# Nanobody variants against a Bet v I/Major latex protein domain-containing protein

The target is a Bet v I/Major latex protein domain-containing protein from Brassiceae.

Target sequence: MVRATMQSSMVGEIETTIEIKAPAQKYYHMLTGKPKDLPKASPENLQRCDVLEGEPGNVGRIIFWNYVTDGQPKVMEERIEALEPKKNLMVSRVIGGDLMKEFKNFFLTIQATPKQRGPGSFVKCQLKYEKIDKKVADPEDILVLFVNASRDMDEMLSSEF

Starting nanobody, numbered sequentially along its chain: QVQLQESGGGLVQPGGSLRLSCAASGFLIKELKMSWVRQAPGEGREWVSDIEALSGETFYADSVKGRFTIARDNVKNTLYLLMDSLKSDDTAVYYCARVLDIKRSGTPISVFHWGQGTQVTVSS

Predicted complex (target, then binder):
Amino acid sequence: MVRATMQSSMVGEIETTIEIKAPAQKYYHMLTGKPKDLPKASPENLQRCDVLEGEPGNVGRIIFWNYVTDGQPKVMEERIEALEPKKNLMVSRVIGGDLMKEFKNFFLTIQATPKQRGPGSFVKCQLKYEKIDKKVADPEDILVLFVNASRDMDEMLSSEF
Amino acid sequence: QVQLQESGGGLVQPGGSLRLSCAASGFLIKELKMSWVRQAPGEGREWVSDIEALSGETFYADSVKGRFTIARDNVKNTLYLLMDSLKSDDTAVYYCARVLDIKRSGTPISVFHWGQGTQVTVSS
Repeated sequence: MVRATMQSSMVGEIETTIEIKAPAQKYYHMLTGKPKDLPKASPENLQRCDVLEGEPGNVGRIIFWNYVTDGQPKVMEERIEALEPKKNLMVSRVIGGDLMKEFKNFFLTIQATPKQRGPGSFVKCQLKYEKIDKKVADPEDILVLFVNASRDMDEMLSSEF
Repeated sequence: QVQLQESGGGLVQPGGSLRLSCAASGFLIKELKMSWVRQAPGEGREWVSDIEALSGETFYADSVKGRFTIARDNVKNTLYLLMDSLKSDDTAVYYCARVLDIKRSGTPISVFHWGQGTQVTVSS
């Protein structure tokens, strides 16, 4: 029996899901194809978006964010690792910024799913990560950021109808 | 940093009224579920009221229905609990809380961020 699997207990996974009014595909296209619109929709949460490398909507694209969690400005650099447009799903990996002070192998998976009955969608953010130290808290602040930004995105997308 | 500061507690006679306030900083109260919870001496924490983020829909414990009203002012980023027809059983420390519902490895969990609390005393 190998005790090495207990060492990986610093690996964490948390997620949250919210309901929005906008169609899943429109949420996905804004998230992946028009990331510079996110600070316009949600300026109190996402202050700046710079595409450092690659084209919008492409795997391997590198994006730099100035964001705010718990009232504190922070930065993140992320690379798009996977896109599944038919599932409205994006996977990115954090490769730089404040999260790397506490985490490694930090992945975000965001997926929008149409509701089975009625208009609107569910959007889910799943975080998978490894803590550098067991004392590091789970990154629940990133889920709060996701919820707040997604609701602001929904407001913008819904006003276009 | 997230901070929640309650105020407005005090001593009141039965049948009286109070308005509790909870000033929030570090997040916008309109974007997350907010709750009032109370704790009487020697007892556990008792849920009082919720206000939902998106809908603004309100919910109340049976013990306070019709007497208490939860409200928010999104401009001042402040949550309120308006308490009418107060009874001695309402004596407690009242806390506001920000609530984030998540799943941790598939298990539903609510993550609370608590305020400092404000004392309400109803005595004859």

All structures and binding effects here are computed, and experiments would be needed to confirm them.

## CDR3 beside the target's Glu13 and Glu140

The first step, S105N in CDR3, is predicted to bind better than the starting design. The binder's Ser105 makes a main-chain hydrogen bond with Glu13, on a strand of the target. Asn105 keeps it and also bonds to the Glu13 backbone through its side chain, which may help in this particular setting. The variant becomes the template, the best design so far, on which further mutations are made and judged.

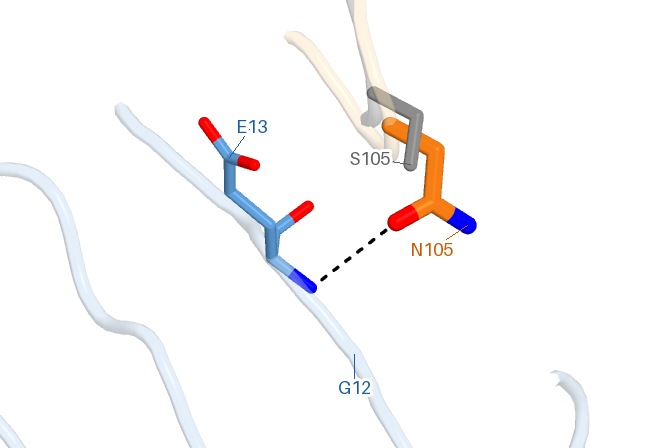
S105N beside Gly12 and Glu13, with the old side chain in gray, the new one in orange and the target's residues in blue. These views use one predicted model apiece and draw its polar contacts as dashes; the text goes by what most predictions agree on, which may be fewer bonds.

With V111N, farther along CDR3, computed binding goes down. Val111 rests against the target's helical Glu140, and asparagine keeps that contact while adding a hydrogen bond to it. The bond probably fails to repay the cost of taking a polar amide out of water.

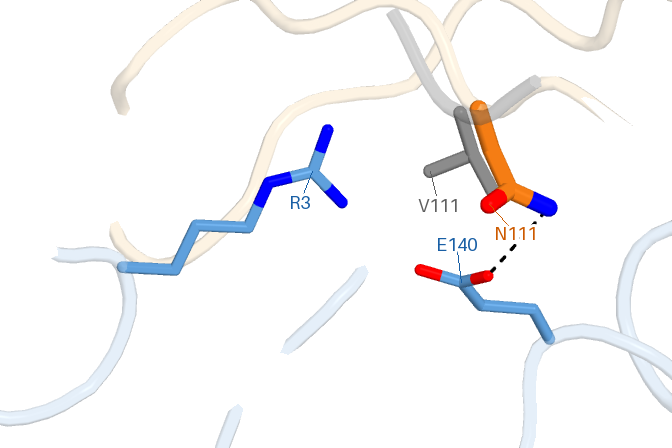
V111N with the target's Arg3 and Glu140.

V111Q is also inferior to the template by the score. Glutamine has a longer reach, yet it touches and hydrogen-bonds to the target's Glu140 just as asparagine does. This suggests that the position prefers a compact, nonpolar side chain despite its charged neighbor, and Val111 stays.

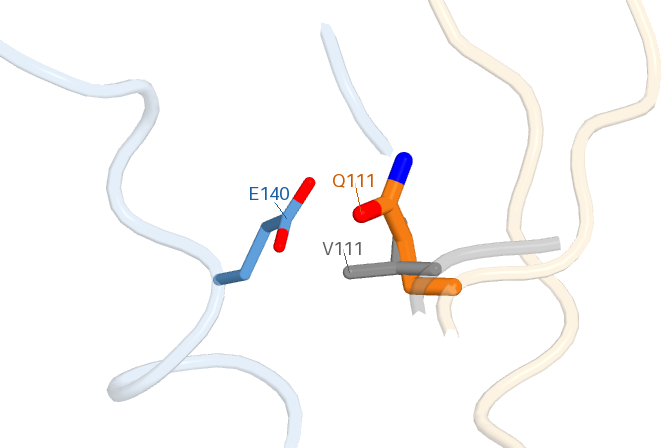
V111Q next to the target's Glu140.

## CDR1 and the target's Asp70 loop

G26K, in CDR1, leaves computed binding about where it was. Gly26 only grazes the target's Asp70 and Gly71, whereas lysine lies against both. No salt bridge with Asp70 appears, and extra contact with this loop seems to be worth little. The template keeps glycine.

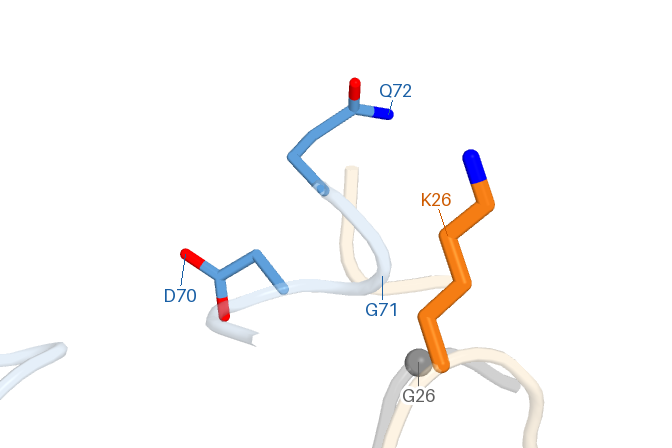
G26K near the target's Asp70, Gly71 and Gln72.

## CDR3 between strand and helix

The CDR3 mutation I102K is predicted to be very harmful. Ile102 sits against the target's Ile14 and Leu143, spanning a hydrophobic patch formed by a strand and a helix. With lysine there, the nanobody cannot be placed reliably on the target, so there are no new contacts to interpret. The likely problem is that a charged amine is costly to bury among such side chains.

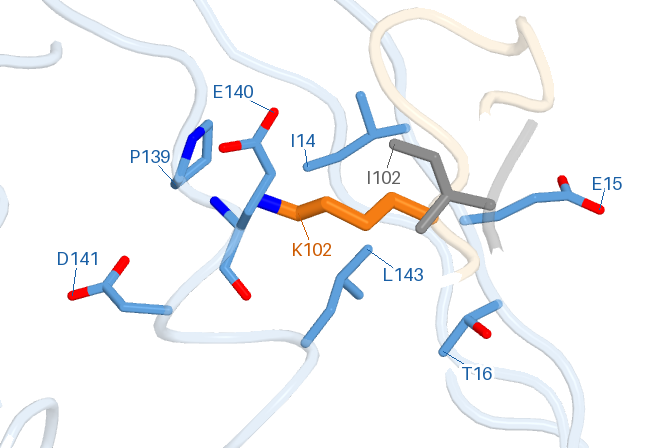
I102K laid onto the template's pose, with the target's Ile14, Glu15, Thr16, Pro139, Glu140, Asp141 and Leu143.

The next step, V111E, is predicted to bind worse. Glutamate still touches the target's Glu140, as valine does, but brings like charges together, and the binder's Ile102 loses contact with the target's Ile14. Repulsion may contribute, although the neutral amides also fall short, so the common factor appears to be a polar group replacing valine.

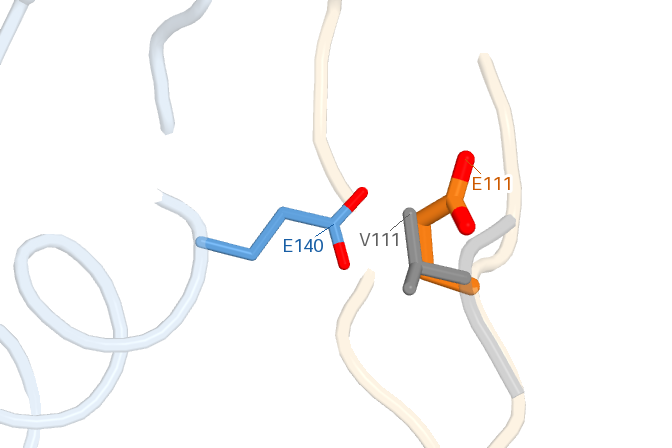
V111E next to the target's Glu140.

Computed binding drops with K103Y, also in CDR3. Lys103 pairs its backbone with that of the target's Glu15 and lays its side chain along the same residue. Tyrosine retains only the backbone bond. Its bulky ring may be awkward beside the strand, but the contacts alone do not establish the cause. The template still carries only S105N.

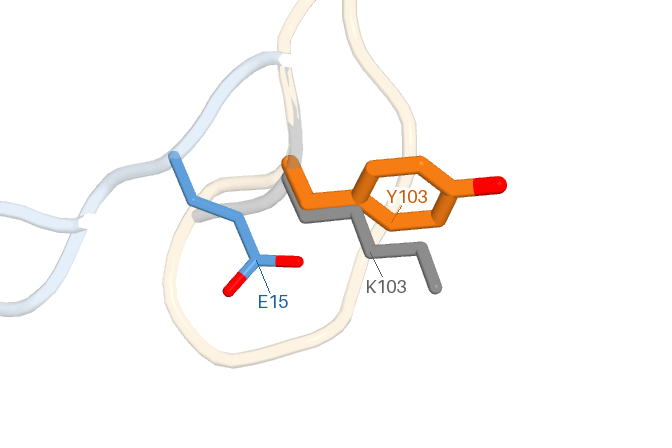
K103Y beside the target's Glu15.

## CDR1 along the target helix

E31H, in CDR1, is predicted to bind far better. Glu31 touches the target's Asn148 and has a backbone hydrogen bond with Arg151, but its carboxylate lies near the like-charged Asp152. Histidine keeps the Asn148 contact and the backbone bond, leans on Arg151, and hydrogen-bonds to Asn148 and Asp152. The gain plausibly comes from giving this acidic stretch of helix a hydrogen-bond donor, with relief of repulsion as part of the effect.

Other binder residues adjust as well: Lys30 forms a salt bridge with the target's Glu155, Leu32 moves from Val144 to Val147, and Leu54 reaches Glu19. E31H joins the template.

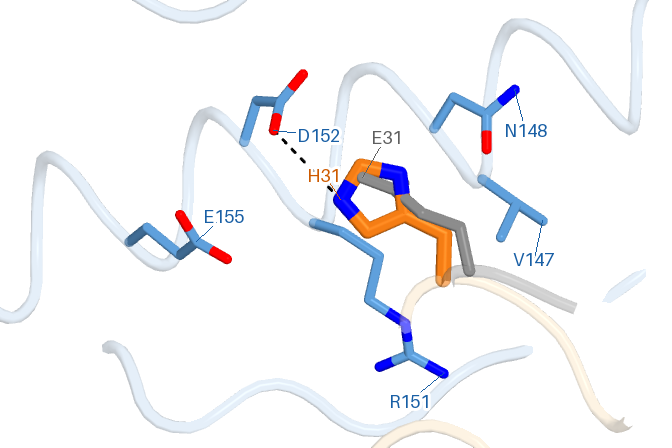
E31H among the target's Val147, Asn148, Arg151, Asp152 and Glu155.

At the neighboring position, L32W sends computed binding up. Leucine touches only the target's Val147, while tryptophan spreads across Val144, Val147 and Asn148 and hydrogen-bonds to Asn148. An indole seems well matched here, with a broad face for the valines and an NH for the amide.

Meanwhile the binder's His31 gives up its Asn148 contacts and its Asp152 bond for a hydrogen bond to the target's Glu155, and Leu100 in CDR3 settles against the target's Thr16. L32W is carried forward.

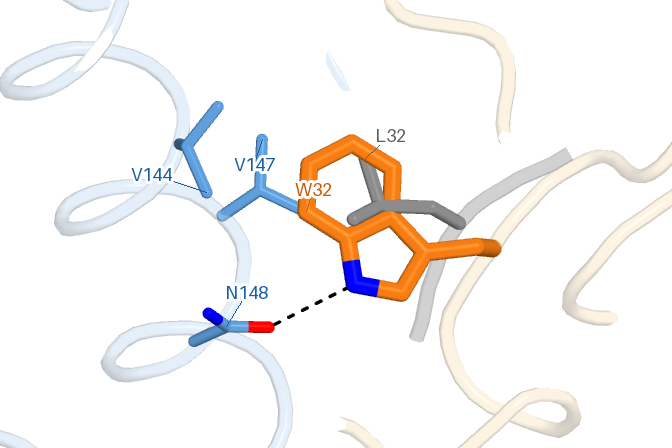
L32W with the target's Val144, Val147 and Asn148.

## CDR2 and the neighboring CDR1 contacts

L54G, in CDR2, is predicted to be harmless, with no real gain either. Leu54 lies against the target's Glu19 and Lys21, and glycine makes no lasting contact. A hydrophobic side chain resting on charged residues presumably contributes little. The template retains leucine.

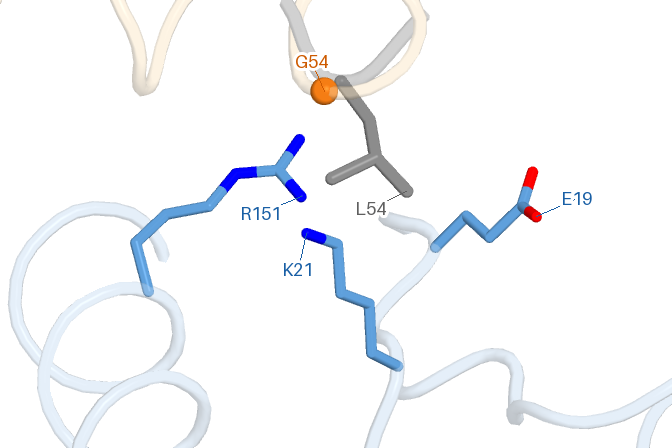
L54G near the target's Glu19, Lys21 and Arg151.

H31E, which restores the starting residue in CDR1, is inferior by the score. Glutamate preserves both the backbone bond and the packing with the target's Arg151. However, it loses the hydrogen bond to Glu155 and puts a negative charge near Asp152 and Glu155, so the preference for a donor appears to hold with Trp32 present.

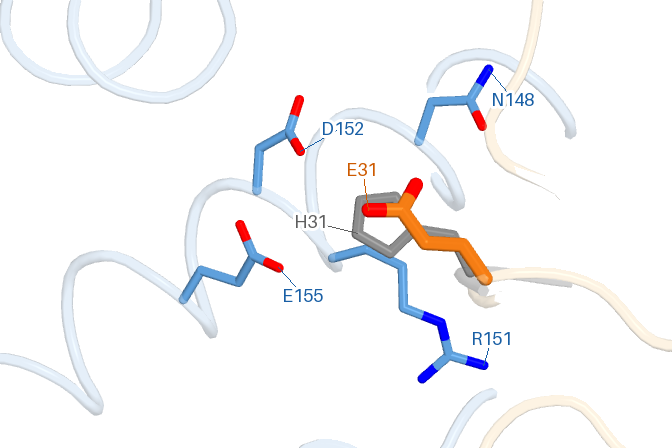
H31E among the target's Asn148, Arg151, Asp152 and Glu155.

## CDR3 at the target's Ile14 and Glu13

I102L makes essentially no difference to computed binding. Leucine keeps the contact with the target's Leu143 but lets go of Ile14. Set beside the lysine result, this suggests that hydrophobic character matters more than exact branching or the Ile14 contact itself. Ile102 remains in the template.

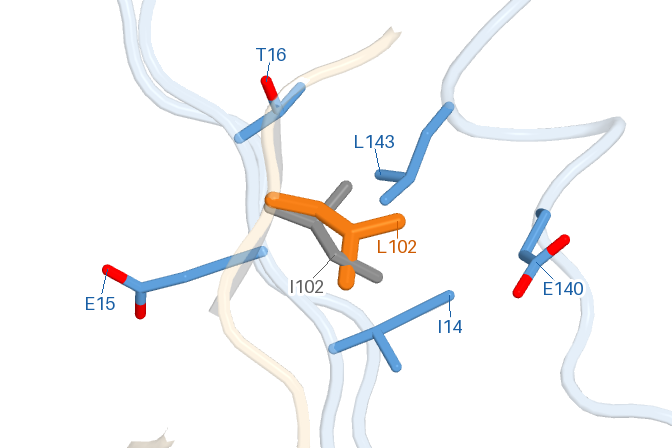
I102L with the target's Ile14, Glu15, Thr16, Glu140 and Leu143.

The N105K variant is predicted to bind about as well as the template. Main-chain pairing with the target's Glu13 survives, while the side-chain hydrogen bond moves from the backbone of Glu13 to that of Val11. The exchange looks even, and lysine is not adopted.

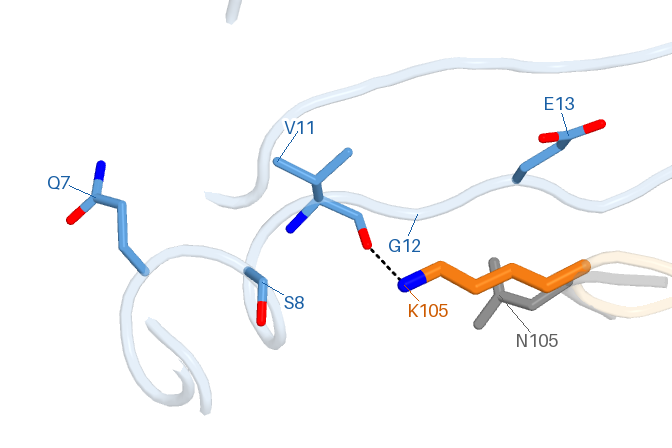
N105K near the target's Gln7, Ser8, Val11, Gly12 and Glu13.

## CDR1 at the target's Arg151 and Glu155

With H31L, computed binding falls sharply. Leucine maintains the packing and backbone bond with the target's Arg151, but cannot hydrogen-bond to Glu155. Since leucine is uncharged, avoiding repulsion is evidently not enough, and the site seems to need a polar partner for its carboxylates. The contacts do not explain why the penalty is larger than with glutamate. His31 stays.

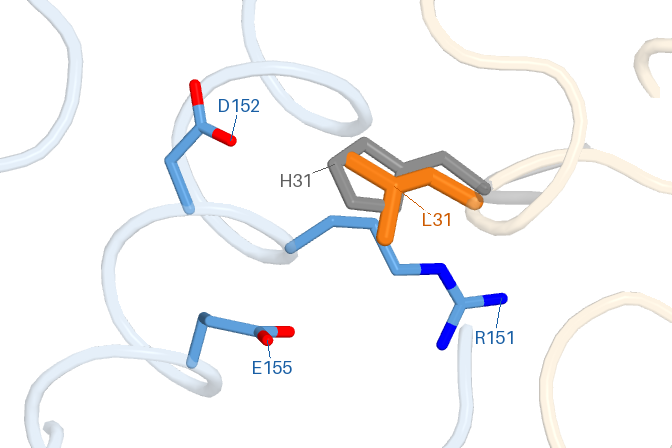
H31L beside the target's Arg151, Asp152 and Glu155.

## CDR3 along the target strand

N105S, a return to the starting serine, is level with the template by the score. The side-chain bond to the target's Glu13 backbone disappears, and the main-chain bond persists. Asparagine's earlier advantage therefore does not show in this background, possibly because the altered CDR1 makes it less important. The template keeps Asn105.

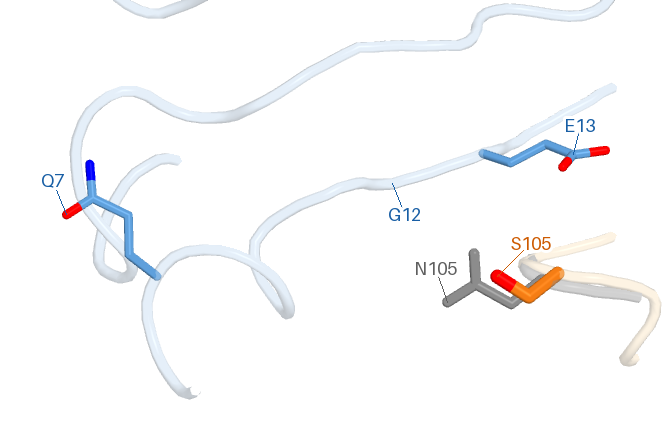
N105S with the target's Gln7, Gly12 and Glu13.

One residue back, R104H is predicted to be neutral. Both side chains rest on the target's Ile14, and histidine adds a hydrogen bond to Asp138 in a target loop. Arg104 forms a salt bridge with Asp138 in the starting design but not in the current template, so that pairing may count for little. Arginine is retained.

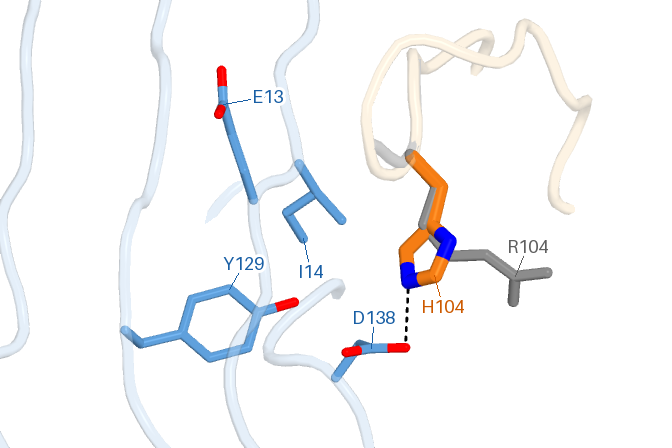
R104H among the target's Glu13, Ile14, Tyr129 and Asp138.

Computed binding holds steady with K103T. Like tyrosine, threonine keeps the backbone bond to the target's Glu15 and loses the side-chain contact. Neither that loss nor the missing positive charge is therefore a good explanation for the tyrosine result. A small, β-branched residue may simply suit strand pairing better, though the two mutations are made on different templates. Lys103 stays.

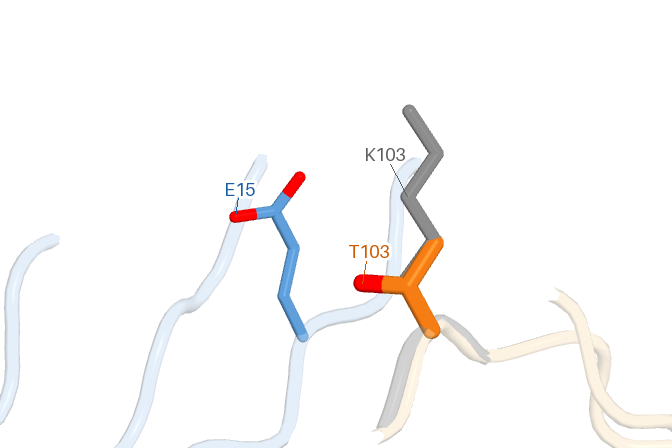
K103T beside the target's Glu15.

L100F is predicted to bind worse. Leu100 touches only the target's Thr16, while phenylalanine also reaches Leu143, Val144 and Val147 on the helix. At the same time, the binder's Ile102 leaves the target's Ile14 and meets Glu140. Losing Ile14 is tolerated in I102L, so the contacts give no clear cause, although the ring may crowd the loop out of its preferred position. The template keeps leucine.

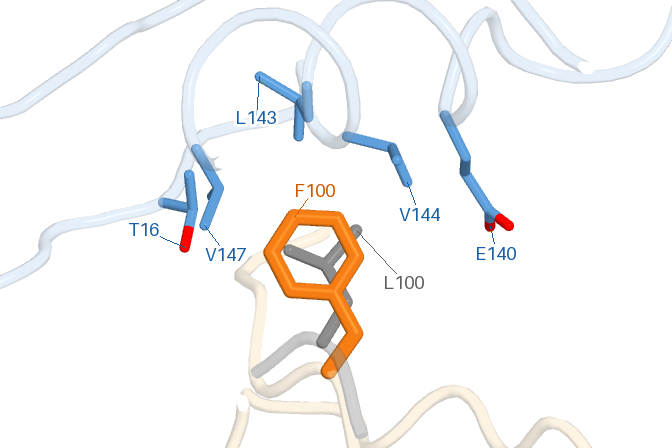
L100F with the target's Thr16, Glu140, Leu143, Val144 and Val147.

## The whole interface

The best design of the series carries E31H, L32W and S105N. It is predicted to bind far better than the starting nanobody, and its interface is modelled with confidence.

Final sequence: QVQLQESGGGLVQPGGSLRLSCAASGFLIKHWKMSWVRQAPGEGREWVSDIEALSGETFYADSVKGRFTIARDNVKNTLYLLMDSLKSDDTAVYYCARVLDIKRNGTPISVFHWGQGTQVTVSS

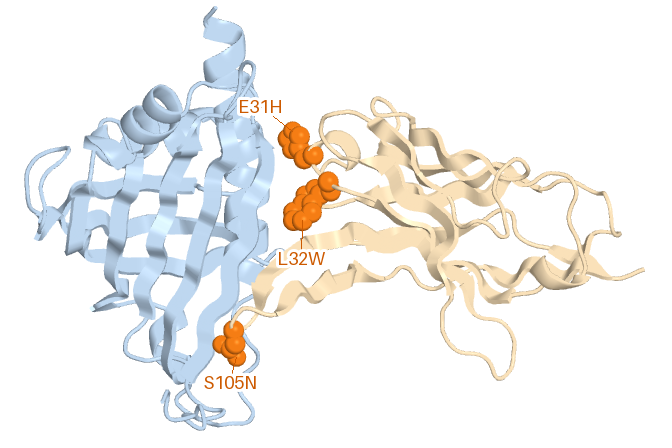
The final complex, with the target in pale blue, the binder in pale orange and the side chains that differ from the start as orange spheres.

The predictions favor a binder that holds the target's helix with CDR1 and its strand with CDR3. On the helix, they favor histidine at binder position 31 as a hydrogen-bond partner for the acidic patch of Asp152 and Glu155, with Lys30 forming a salt bridge alongside. At position 32 they favor a broad tryptophan covering the target's Val144, Val147 and Asn148.

In CDR3, they favor an aliphatic residue, isoleucine or leucine, at 102 against the target's Leu143, a compact valine at 111, and leucine over phenylalanine at 100. Binder positions 103 and 105 pair with the target strand through their backbones and accept some variety, as do positions 26, 54 and 104.

The choices to avoid are an acid or leucine at 31, lysine at 102, an amide or acid at 111, and the bulky aromatics tried at 100 and 103. Additional contact alone is a poor guide, since at 100 and 111 it comes with lower computed binding.